A tyrosine stands out in this site: it sits in a loop near the target's C-terminal end, beside a phenylalanine and a run of acidic residues. The target is a carrier domain-containing protein from Candidatus Marinimicrobia, and the sequence shown may be one domain of it. The binder is an antibody Fv. Every structure here is modelled, and whether a substitution helps, harms or leaves binding alone is judged by computation, not measured.

Target: MNVLEFIQNMLNDIFPEGEYDGSATFQDLIDGDIDELTLTHFLYAIELEYKVNLPETLTDNPDMVLNDFAKEVEKLSPSDDPMFRYNLLKTVSDEIAACYFDEDFTEE

Starting antibody Fv: VH: EVQLVESGGGLVQPKGSLKLSCATSGFFFMMRAMHWVRQAPGKDLEWVARISDDFFGYATYYAASVKDRITISRDDSQSMLYLEMNSLRSEDTAMYYCVREHLKKGRRFLDFWGQGTTLTVSS VL: EIQMTQTTSSLSASLGDRVTISCRASQDISNYLNWYQQQPDGAVKLLIYYASNLHSGVPSRFSGSGSGTDYSLTITNLEQEDIATYFCQQSRRIPWTFGGGTKLEIK

Co-folded model of the target and the binder:
């Protein structure tokens, strides 16, 4: 499965109503039903699958087209240290993280 | 095609131990929180345990009735969910369902259920 | 913990009928209420999430309504395949809890 196919399959699994294809941009995803935390979750999955660190030049570009993004991911060298691939978690705002991590999960 | 296939159920003695497994396929397991839900014969569905994915820190949550006797765990490389149960009691007799969570805009729901595996603790 | 009550444990209706199944929470759950269908063989599937949202692939004859503590599942134009037990479930607070179920039988 090439990188673009992986990306499209993941989008269809998580956002089946969206029907995104390779011509979509990151802005198109955000204009849809995808918020900052969900987009970060998506990018995190790509780092895990391909064992790469995504540079900010790829992730902080709202005009980035998914097909072009996939090609840039294919050029990246895999890393042997997966812990540092998760630096994207540092970009999630505390307010958004609080909405998703433990809002519904409290001990009585 | 999404599949959740539970296994490892059976007949066990009181105070015994058992490990249930759930083999998953057809979706991105690493992006989903997972649950175990059980149903004793003729009784209500009872939520048992939850484990988040890696992105949310593999956080675990347990029903009070099973806390300290049960461990939920997952292996993302194998797409497997587990439930290790110790000190089994007759009230643990139930059908155990492996269940997938969907998180959509802050709302969580159980969008896919396995067929279940039966655990019977002899009296 | 939040108790979920379905006071009707079984319900008989005819093909083509409209039925409504009620569910009451012991405290406000702010629409964090899901509905599930359990077939006689034990298979479970999601019908409705967040009180009123129809899950993908579920026929439009199913609908959910309510708010606060009082919720309902409505099934119109009943079909033979609708023979099942219907459970509500709150997702507002751990432990997530289910109603006792309403078994639907068709005459």
């Amino acid at each position: 499965m090439n990188v673009l196919e992986f990306i499209q399959n993941m989008l269809n699994d998580i956002f089946p109503e969206g029907e995104y294809d390779g011509s979509a941009t990151f802005q198109d995803l955000i204009d849809g039903d995808i918020d900052e935390l969900t987009l970060t979750h998506f990018l995190y999955a790509i780092e895990l699958e391909y064992k790469v660190n995504l540079p900010e030049t790829l992730t902080d570009n709202p005009d980035m087209v998914l097909n072009d993004f996939a090609k840039e991911v294919e050029k990246l060298s895999p890393s042997d240290d997966p812990m540092f691939r998760y630096n994207l978690l540092k970009t999630v705002s505390d307010e958004i993280a609080a909405c998703y991590f433990d809002e519904d999960f409290t001990e009585e | 095609e999404v599949q959740l296939v539970e296994s490892g159920g059976g007949l066990v003695q009181p105070k015994g131990s058992l490990k249930l497994s759930c083999a998953t396929s057809g979706f991105f397991f690493m992006m989903r929180a997972m649950h175990w839900v059980r149903q004793a014969p003729g009784k209500d569905l009872e939520w048992v345990a939850r484990i988040s994915d890696d992105f949310f820190g593999y956080a675990t949550y347990y029903a009070a009735s099973v806390k300290d006797r049960i461990t939920i765990s997952r292996d993302d490389s194998q797409s497997m969910l587990y439930l290790e149960m110790n000190s089994l009691r007759s009230e643990d007799t139930a059908m155990y369902y492996c269940v997938r969570e969907h998180l959509k805009k802050g709302r969580r729901f159980l969008d896919f259920w396995g067929q279940g595996t039966t655990l019977t603790v002899s009296s | 913990e939040i108790q979920m009550t379905q006071t009707t444990s079984s319900l008989s209706a005819s093909l083509g009928d409209r039925v409504t199944i009620s569910c009451r929470a012991s405290q406000d759950i702010s629409n964090y209420l899901n509905w599930y269908q359990q077939q006689p063989d034990g298979a479970v599937k999601l019908l409705i999430y967040y009180a009123s949202n129809l899950h993908s692939g579920v026929p439009s004859r199913f609908s959910g309504s309510g708010s606060g503590t009082d919720y309902s599942l409505t099934i119109t134009n009943l079909e033979q395949e609708d023979i099942a037990t219907y459970f509500c479930q709150q997702s507002r607070r751990i432990p997530w809890t289910f109603g006792g179920g309403t078994k639907l039988e068709i005459k």

That tyrosine is Tyr100. Residues prefixed H: or L: belong to the antibody's heavy or light chain, and those without a prefix belong to the target. Numbers run sequentially along each chain. The starting design is the first incumbent, meaning the best design so far, and each new design is compared with the incumbent of the moment.

What happens when H:Arg50→Glu and H:Phe56→Gly, both in CDR-H2, are made together? The pair is predicted to bind more weakly, so the incumbent stays. H:Arg50 lies against Phe105, and H:Phe56 covers Leu37, Tyr100 and Phe101. In the new pose, which differs, H:Glu50 holds nothing steadily and H:Gly56 only grazes Met83. Losing the aromatic side chain probably hurts, though the pair cannot be split.

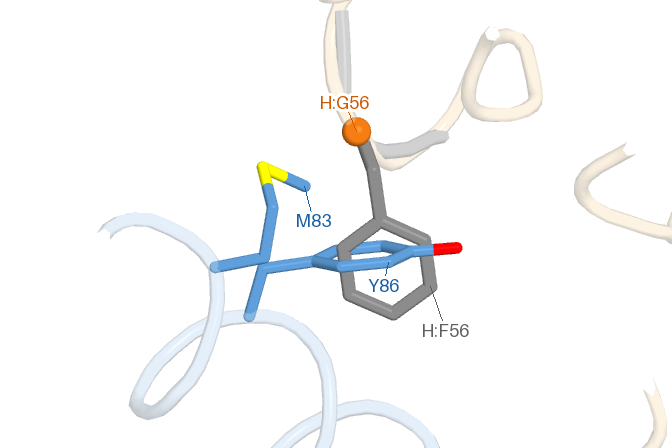
Close-up of H:Phe56→Gly with target residues Met83 and Tyr86 in blue, the old side chain in gray and the new residue in orange, the old binder being laid onto the new pose. These views use one predicted model apiece and draw its polar contacts as dashes; the text follows the consensus of the predictions, so the two can differ.

What if H:Phe28→Gly in CDR-H1 is combined with H:Lys104→Leu in CDR-H3? This design is predicted to be far worse than the incumbent, which is kept. H:Phe28 nestles among Phe6, Asn9, Met10 and Asp13, and its backbone hydrogen-bonds to Asp13, while H:Lys104 has no steady partner. The new pose is too uncertain to read. Glycine has no side chain to fill that pocket, which may be part of the cause.

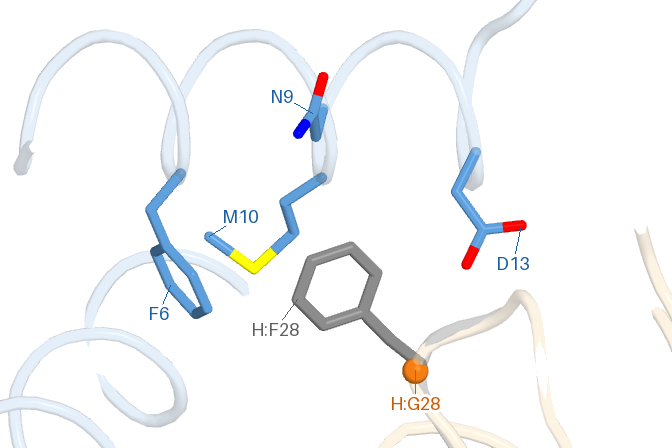
Close-up of H:Phe28→Gly beside target residues Phe6, Asn9, Met10 and Asp13, with the variant laid onto the earlier design's pose.

How does the antibody respond to H:Lys105→Phe in CDR-H3 with L:Ile94→Tyr in CDR-L3? The substitutions are predicted to destabilize the complex strongly, and the incumbent stands. H:Lys105 forms a salt bridge with Asp33, and L:Ile94 rests on Phe105. No trustworthy placement exists for the replacements. Phenylalanine cannot answer Asp33's charge, a likely but unisolated factor.

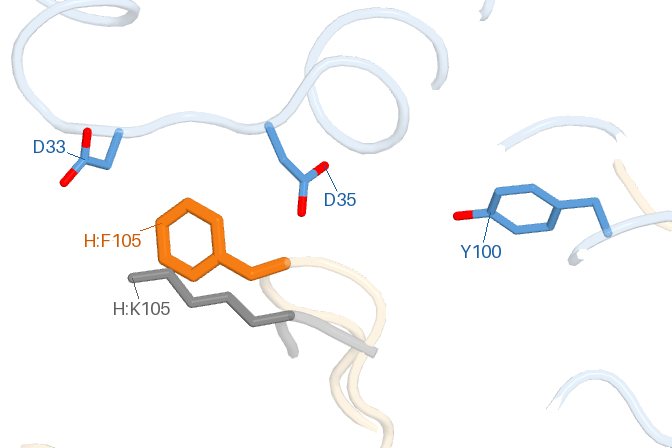
Close-up of H:Lys105→Phe with target residues Asp33, Asp35 and Tyr100.

Can two neighbours in CDR-H2 change at once, as H:Phe55→Pro and H:Phe56→Val? The double substitution is predicted to be severely damaging, and it is not carried forward. H:Phe55 touches Leu37, Thr40, His41, Tyr44 and Leu89, while H:Phe56 meets Leu37, Tyr100 and Phe101. The model cannot settle where the new residues go. Both replacements are smaller and lack an aromatic ring, so lost coverage is a reasonable suspicion.

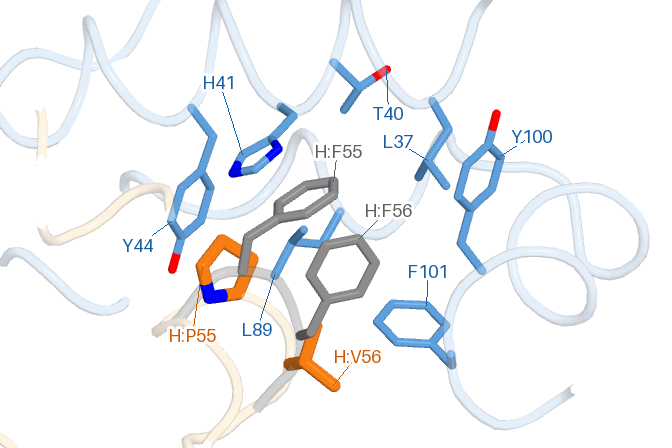
Close-up of H:Phe55→Pro and H:Phe56→Val with target residues Leu37, Thr40, His41, Tyr44, Leu89, Tyr100 and Phe101, the variant laid onto the earlier design's pose.

What do H:Arg108→Val in CDR-H3 and L:Ile94→Met in CDR-L3 do together? Binding is predicted to weaken greatly, leaving the incumbent in place. The side chain of H:Arg108 hydrogen-bonds to the backbone of Tyr100, pairs with Asp104 and lies on Phe105, which L:Ile94 also touches. The new contacts cannot be read with confidence. Valine can supply neither the charge nor the hydrogen bond, which may weigh more than swapping one nonpolar side chain for another.

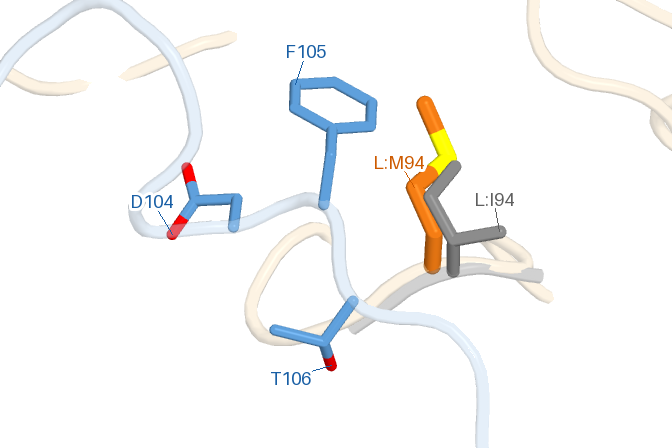
Close-up of L:Ile94→Met with target residues Asp104, Phe105 and Thr106, the variant laid onto the earlier design's pose.

What follows from two new histidines, H:Met31→His in CDR-H1 and L:Ile94→His in CDR-L3? The complex is predicted to be much less stable, and the incumbent remains. H:Met31 sits on Met10, His41 and Ala45, and L:Ile94 sits on Phe105. The histidines have no reliable pose. Histidine is more polar than either residue it replaces, so it may suit these largely nonpolar contacts poorly.

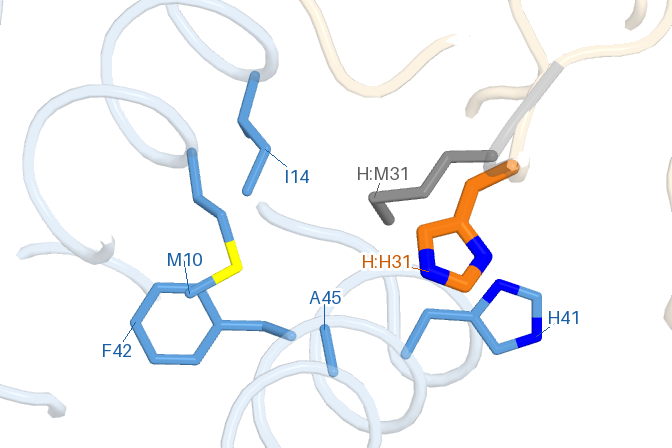
Close-up of H:Met31→His with target residues Met10, Ile14, His41, Phe42 and Ala45.

Does the interface accept H:Asp54→Leu in CDR-H2 and L:Arg92→Tyr in CDR-L3? The design is predicted to bind far worse than the incumbent, which continues unchanged. H:Asp54 hydrogen-bonds to Tyr44, and L:Arg92 forms a salt bridge with Asp104. Neither replacement can be placed dependably. Leucine's side chain cannot hydrogen-bond and tyrosine lacks arginine's positive charge, so lost polar pairing is the likelier explanation.

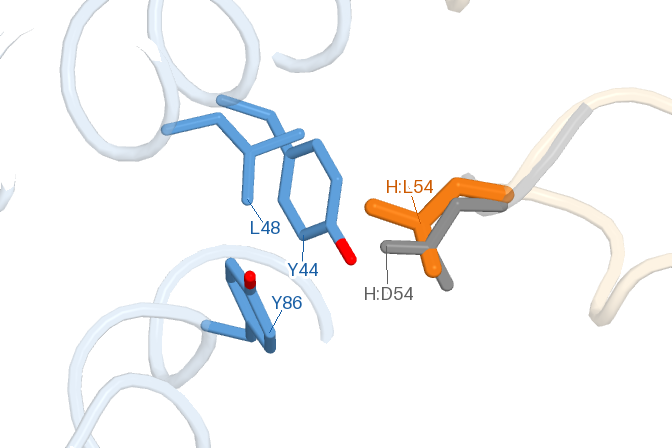
Close-up of H:Asp54→Leu with target residues Tyr44, Leu48 and Tyr86, the variant laid onto the earlier design's pose.

What if CDR-H3 takes two adjacent tyrosines, H:Leu103→Tyr and H:Lys104→Tyr? Together they are predicted to strengthen binding, and both are carried into the new incumbent. H:Leu103 touches Tyr100, whereas H:Tyr103 hydrogen-bonds to Asp35 and also meets Leu37. H:Lys104 has no steady contact, but H:Tyr104 reaches Phe15 and Asp33. A salt bridge from H:Lys67 to Glu107 disappears. Tyrosine offers both a ring and a hydroxyl, which plausibly suits this mixed surface.

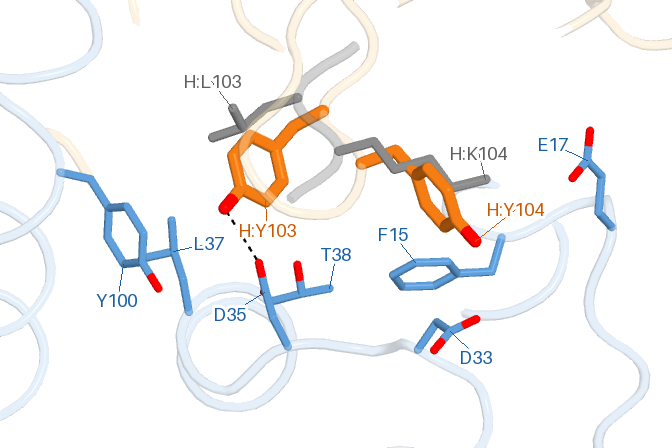
Close-up of H:Leu103→Tyr and H:Lys104→Tyr with target residues Phe15, Glu17, Asp33, Asp35, Leu37, Thr38 and Tyr100.

Now H:Phe27→Leu in CDR-H1 joins H:Tyr103→Leu in CDR-H3, which restores the starting residue at 103: how does that fare? It is predicted to be strongly damaging, so the two tyrosines stay. H:Phe27 merely grazes Asp13, while H:Tyr103 holds Asp35 and Leu37. The resulting pose is unreliable. Leucine cannot make the hydrogen bond to Asp35, one probable contributor.

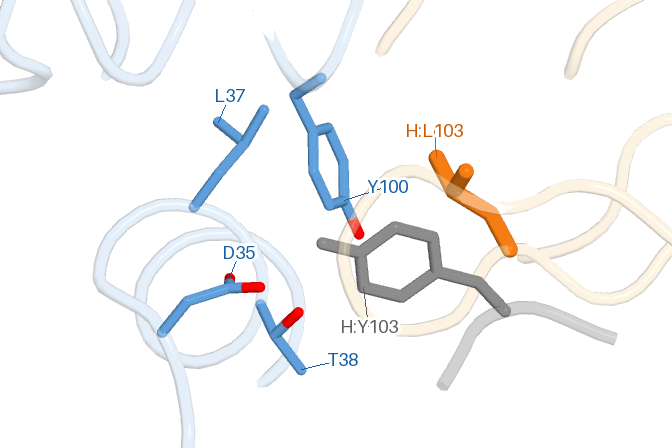
Close-up of H:Tyr103→Leu with target residues Asp35, Leu37, Thr38 and Tyr100.

What comes of H:Phe55→Gly in CDR-H2 with H:Tyr104→His in CDR-H3? The pair is predicted to bind much more weakly, and the incumbent holds. H:Phe55 covers Leu37, Thr40, His41 and Tyr44, and H:Tyr104 contacts Phe15 and Asp33. No firm contacts can be assigned afterwards. Removing the whole side chain at 55 probably leaves a gap, but the histidine changes too.

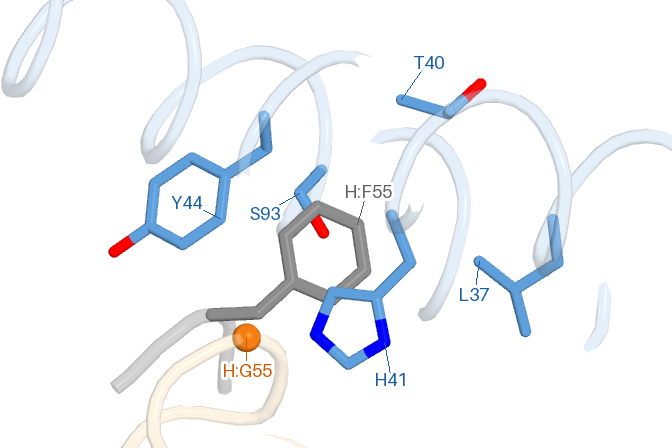
Close-up of H:Phe55→Gly with target residues Leu37, Thr40, His41, Tyr44 and Ser93.

Would H:Met31→Leu in CDR-H1 and H:Arg50→Ile in CDR-H2 work side by side? They are predicted to be advantageous, and both pass into the new incumbent. H:Leu31 keeps Met10 and His41 but loses Ile14 and Ala45. Position 50 trades Phe105 for Phe101 as the pose shifts. H:Ser52 and H:Arg108 now meet Tyr100, and L:Arg92 pairs with Glu103, although L:Ile94 and L:Trp96 leave Phe105. An uncharged side chain at 50 may fit the aromatic surface better.

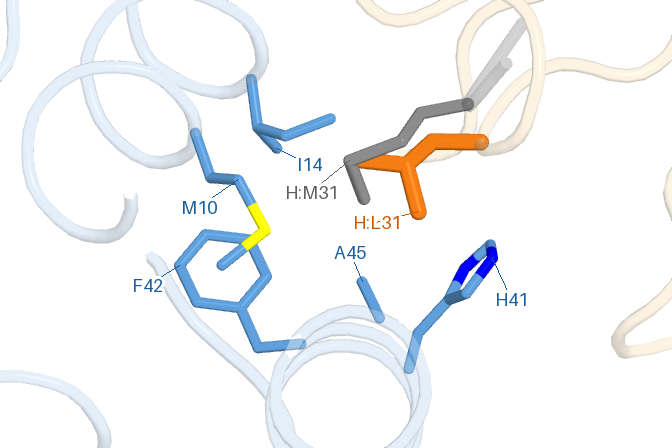
Close-up of H:Met31→Leu with target residues Met10, Ile14, His41, Phe42 and Ala45.

What is the effect of H:Glu101→Leu in CDR-H3 plus L:Trp96→Tyr in CDR-L3? The combination is predicted to bind worse, so neither substitution is kept. H:Glu101 grazes Tyr100, and L:Trp96 has no steady contact. Afterwards H:Leu101 and L:Tyr96 both touch Phe101, and the tyrosine side chain hydrogen-bonds to its backbone. Yet the pose shifts and H:Tyr103 loses its hydrogen bond to Asp35. That loss may matter, but the contacts do not fully explain the result.

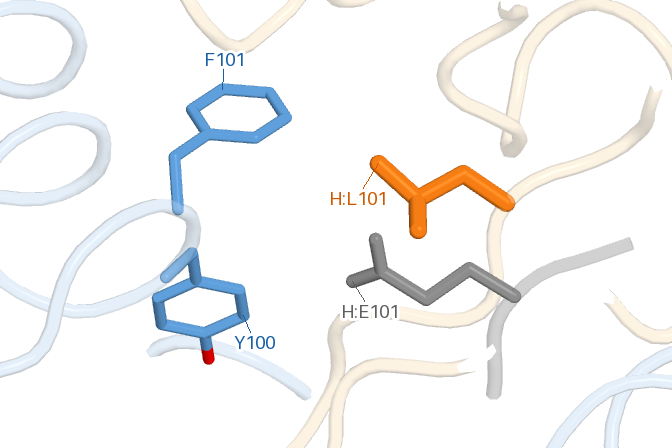
Close-up of H:Glu101→Leu with target residues Tyr100 and Phe101.

How do H:Arg32→Leu in CDR-H1 and L:Ser56→Asp in CDR-L2 perform? They are predicted to destabilize the complex by a wide margin, and the incumbent is retained. H:Arg32 forms a salt bridge with Asp13 and its side chain hydrogen-bonds to that residue's backbone; L:Ser56 hydrogen-bonds to Glu17. The new arrangement is not dependable. One substitution removes a positive charge facing an acid, the other sets an acid near an acid, and either could plausibly hurt.

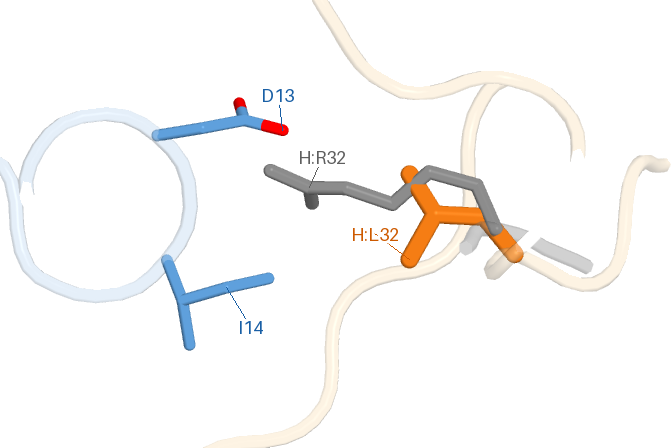
Close-up of H:Arg32→Leu with target residues Asp13 and Ile14, the variant laid onto the earlier design's pose.

What changes with H:Met30→Ile in CDR-H1 and H:Asp53→Gln in CDR-H2? The pair is predicted to bind more tightly, and both substitutions join the incumbent. H:Met30 lies on Ala45, whereas H:Ile30 only skims His41 and Ala45. H:Asp53 hydrogen-bonds to His41, while H:Gln53 simply rests against it. H:Leu31 gains Ile14. These modest changes do not clearly account for the gain.

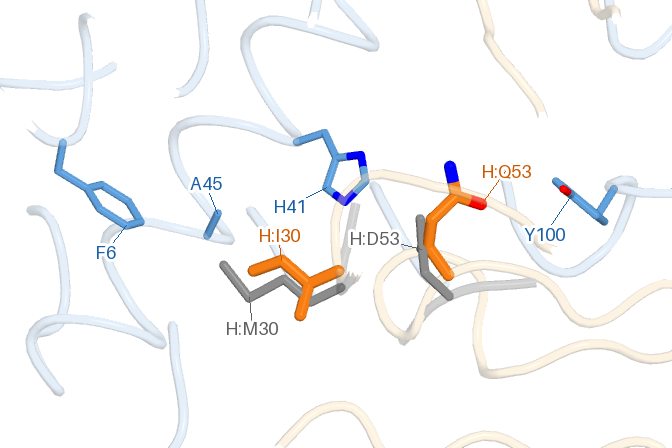
Close-up of H:Met30→Ile and H:Asp53→Gln with target residues Phe6, His41, Ala45 and Tyr100.

Could H:Tyr103→Arg in CDR-H3 sit alongside L:Tyr32→Phe in CDR-L1? The outcome is predicted to be a large loss of binding, and the incumbent survives. H:Tyr103 engages Asp35 and Leu37, and L:Tyr32 only skims Thr106 and Glu107. The model offers no convincing new pose. Arginine could in principle attract Asp35, but it lacks an aromatic ring, which may matter here.

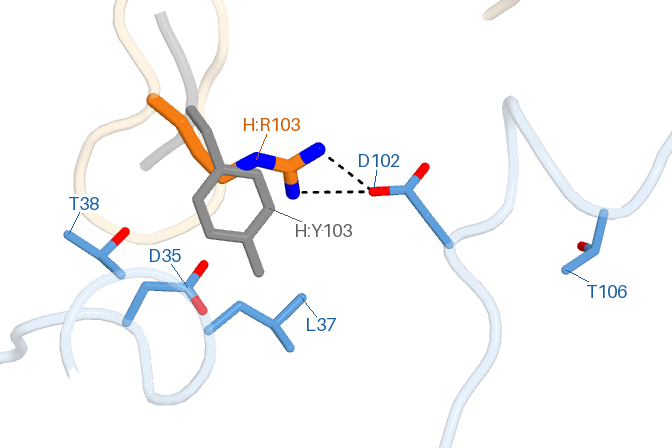
Close-up of H:Tyr103→Arg with target residues Asp35, Leu37, Thr38, Asp102 and Thr106.

What about H:Phe27→His in CDR-H1 with H:Phe56→Met in CDR-H2? This design is predicted to be worse than the incumbent, which remains. H:His27 grazes Asp13 just as phenylalanine does. H:Met56 keeps Leu37 and Tyr100 but exchanges Ile96 and Phe105 for Ala97. Elsewhere, H:Phe55 loses its backbone hydrogen bond to Ser93, H:Arg108 its hydrogen bond to Tyr100, and L:Arg92 its salt bridge with Glu107. Methionine is nonpolar but not aromatic, a possible reason.

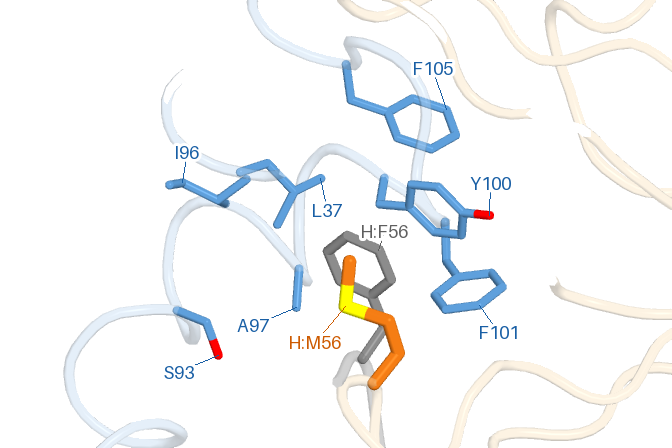
Close-up of H:Phe56→Met with target residues Leu37, Ser93, Ile96, Ala97, Tyr100, Phe101 and Phe105.

Is H:Tyr103→Gln in CDR-H3 workable with L:Arg93→His in CDR-L3? It is predicted to weaken binding sharply, so nothing is carried forward. H:Tyr103 links to Asp35 and Leu37, while L:Arg93 forms a salt bridge with Glu103. The replacements' positions remain unresolved. Glutamine is polar but has no ring, and histidine is less reliably charged than arginine; either could contribute.

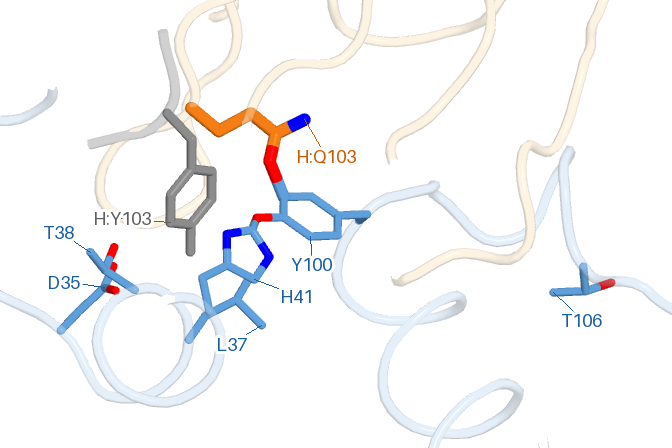
Close-up of H:Tyr103→Gln with target residues Asp35, Leu37, Thr38, His41, Tyr100 and Thr106.

What do H:Phe27→Gln in CDR-H1 and H:Phe55→Leu in CDR-H2 bring? They are predicted to be heavily damaging, and the incumbent is unchanged. H:Gln27 gains Met1 and a hydrogen bond to Asn9. H:Leu55 keeps His41 and Tyr44 and adds Val92, but loses Leu37, Thr40 and Ser93, including the backbone hydrogen bond to Ser93. H:Phe28's backbone also releases Asp13, and H:Leu31 leaves Ile14 and Phe42. The smaller, non-aromatic leucine probably covers less of the site.

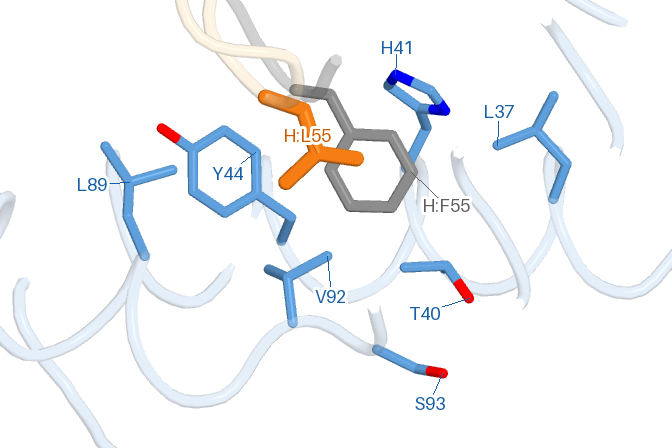
Close-up of H:Phe55→Leu with target residues Leu37, Thr40, His41, Tyr44, Leu89, Val92 and Ser93.

The overall best design therefore carries H:Met30→Ile, H:Met31→Leu, H:Arg50→Ile, H:Asp53→Gln, H:Leu103→Tyr and H:Lys104→Tyr. It is predicted to bind far better than the starting design.

Final antibody Fv: VH: EVQLVESGGGLVQPKGSLKLSCATSGFFFILRAMHWVRQAPGKDLEWVAIISQDFFGYATYYAASVKDRITISRDDSQSMLYLEMNSLRSEDTAMYYCVREHYYKGRRFLDFWGQGTTLTVSS VL: EIQMTQTTSSLSASLGDRVTISCRASQDISNYLNWYQQQPDGAVKLLIYYASNLHSGVPSRFSGSGSGTDYSLTITNLEQEDIATYFCQQSRRIPWTFGGGTKLEIK

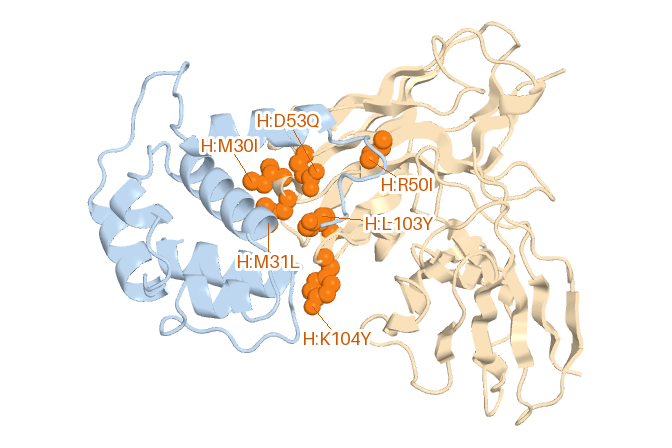
The whole final complex, with the target in pale blue, the binder in pale orange and the side chains that differ from the start as orange spheres.

What does this target want from a binder? The predictions favor large aromatic side chains at H:28, H:55 and H:56, lying against the helices and the Tyr100 loop. Every smaller or non-aromatic replacement tried there belongs to a losing pair, though none was tested alone. At H:103 they favor tyrosine, which meets both Asp35 and Leu37; leucine, arginine and glutamine all appear in designs that fare much worse. Tyrosine at H:104 also belongs to a winning pair.

Around the acidic residues, the predictions favor keeping the positive charges of H:Arg32, H:Lys105, H:Arg108, L:Arg92 and L:Arg93, along with the hydrogen bond from H:Asp54 to Tyr44. At H:31 and H:50, nonpolar leucine and isoleucine arrive in a winning pair, while histidine at 31 and glutamate at 50 appear in losing ones. L:Ile94 is best left alone on present evidence, since tyrosine, methionine and histidine all accompany large losses. The advice is to avoid shrinking the aromatic core, removing positive charge near the acids, or adding negative charge beside them. Because substitutions came in pairs, each lesson is a lead to test singly.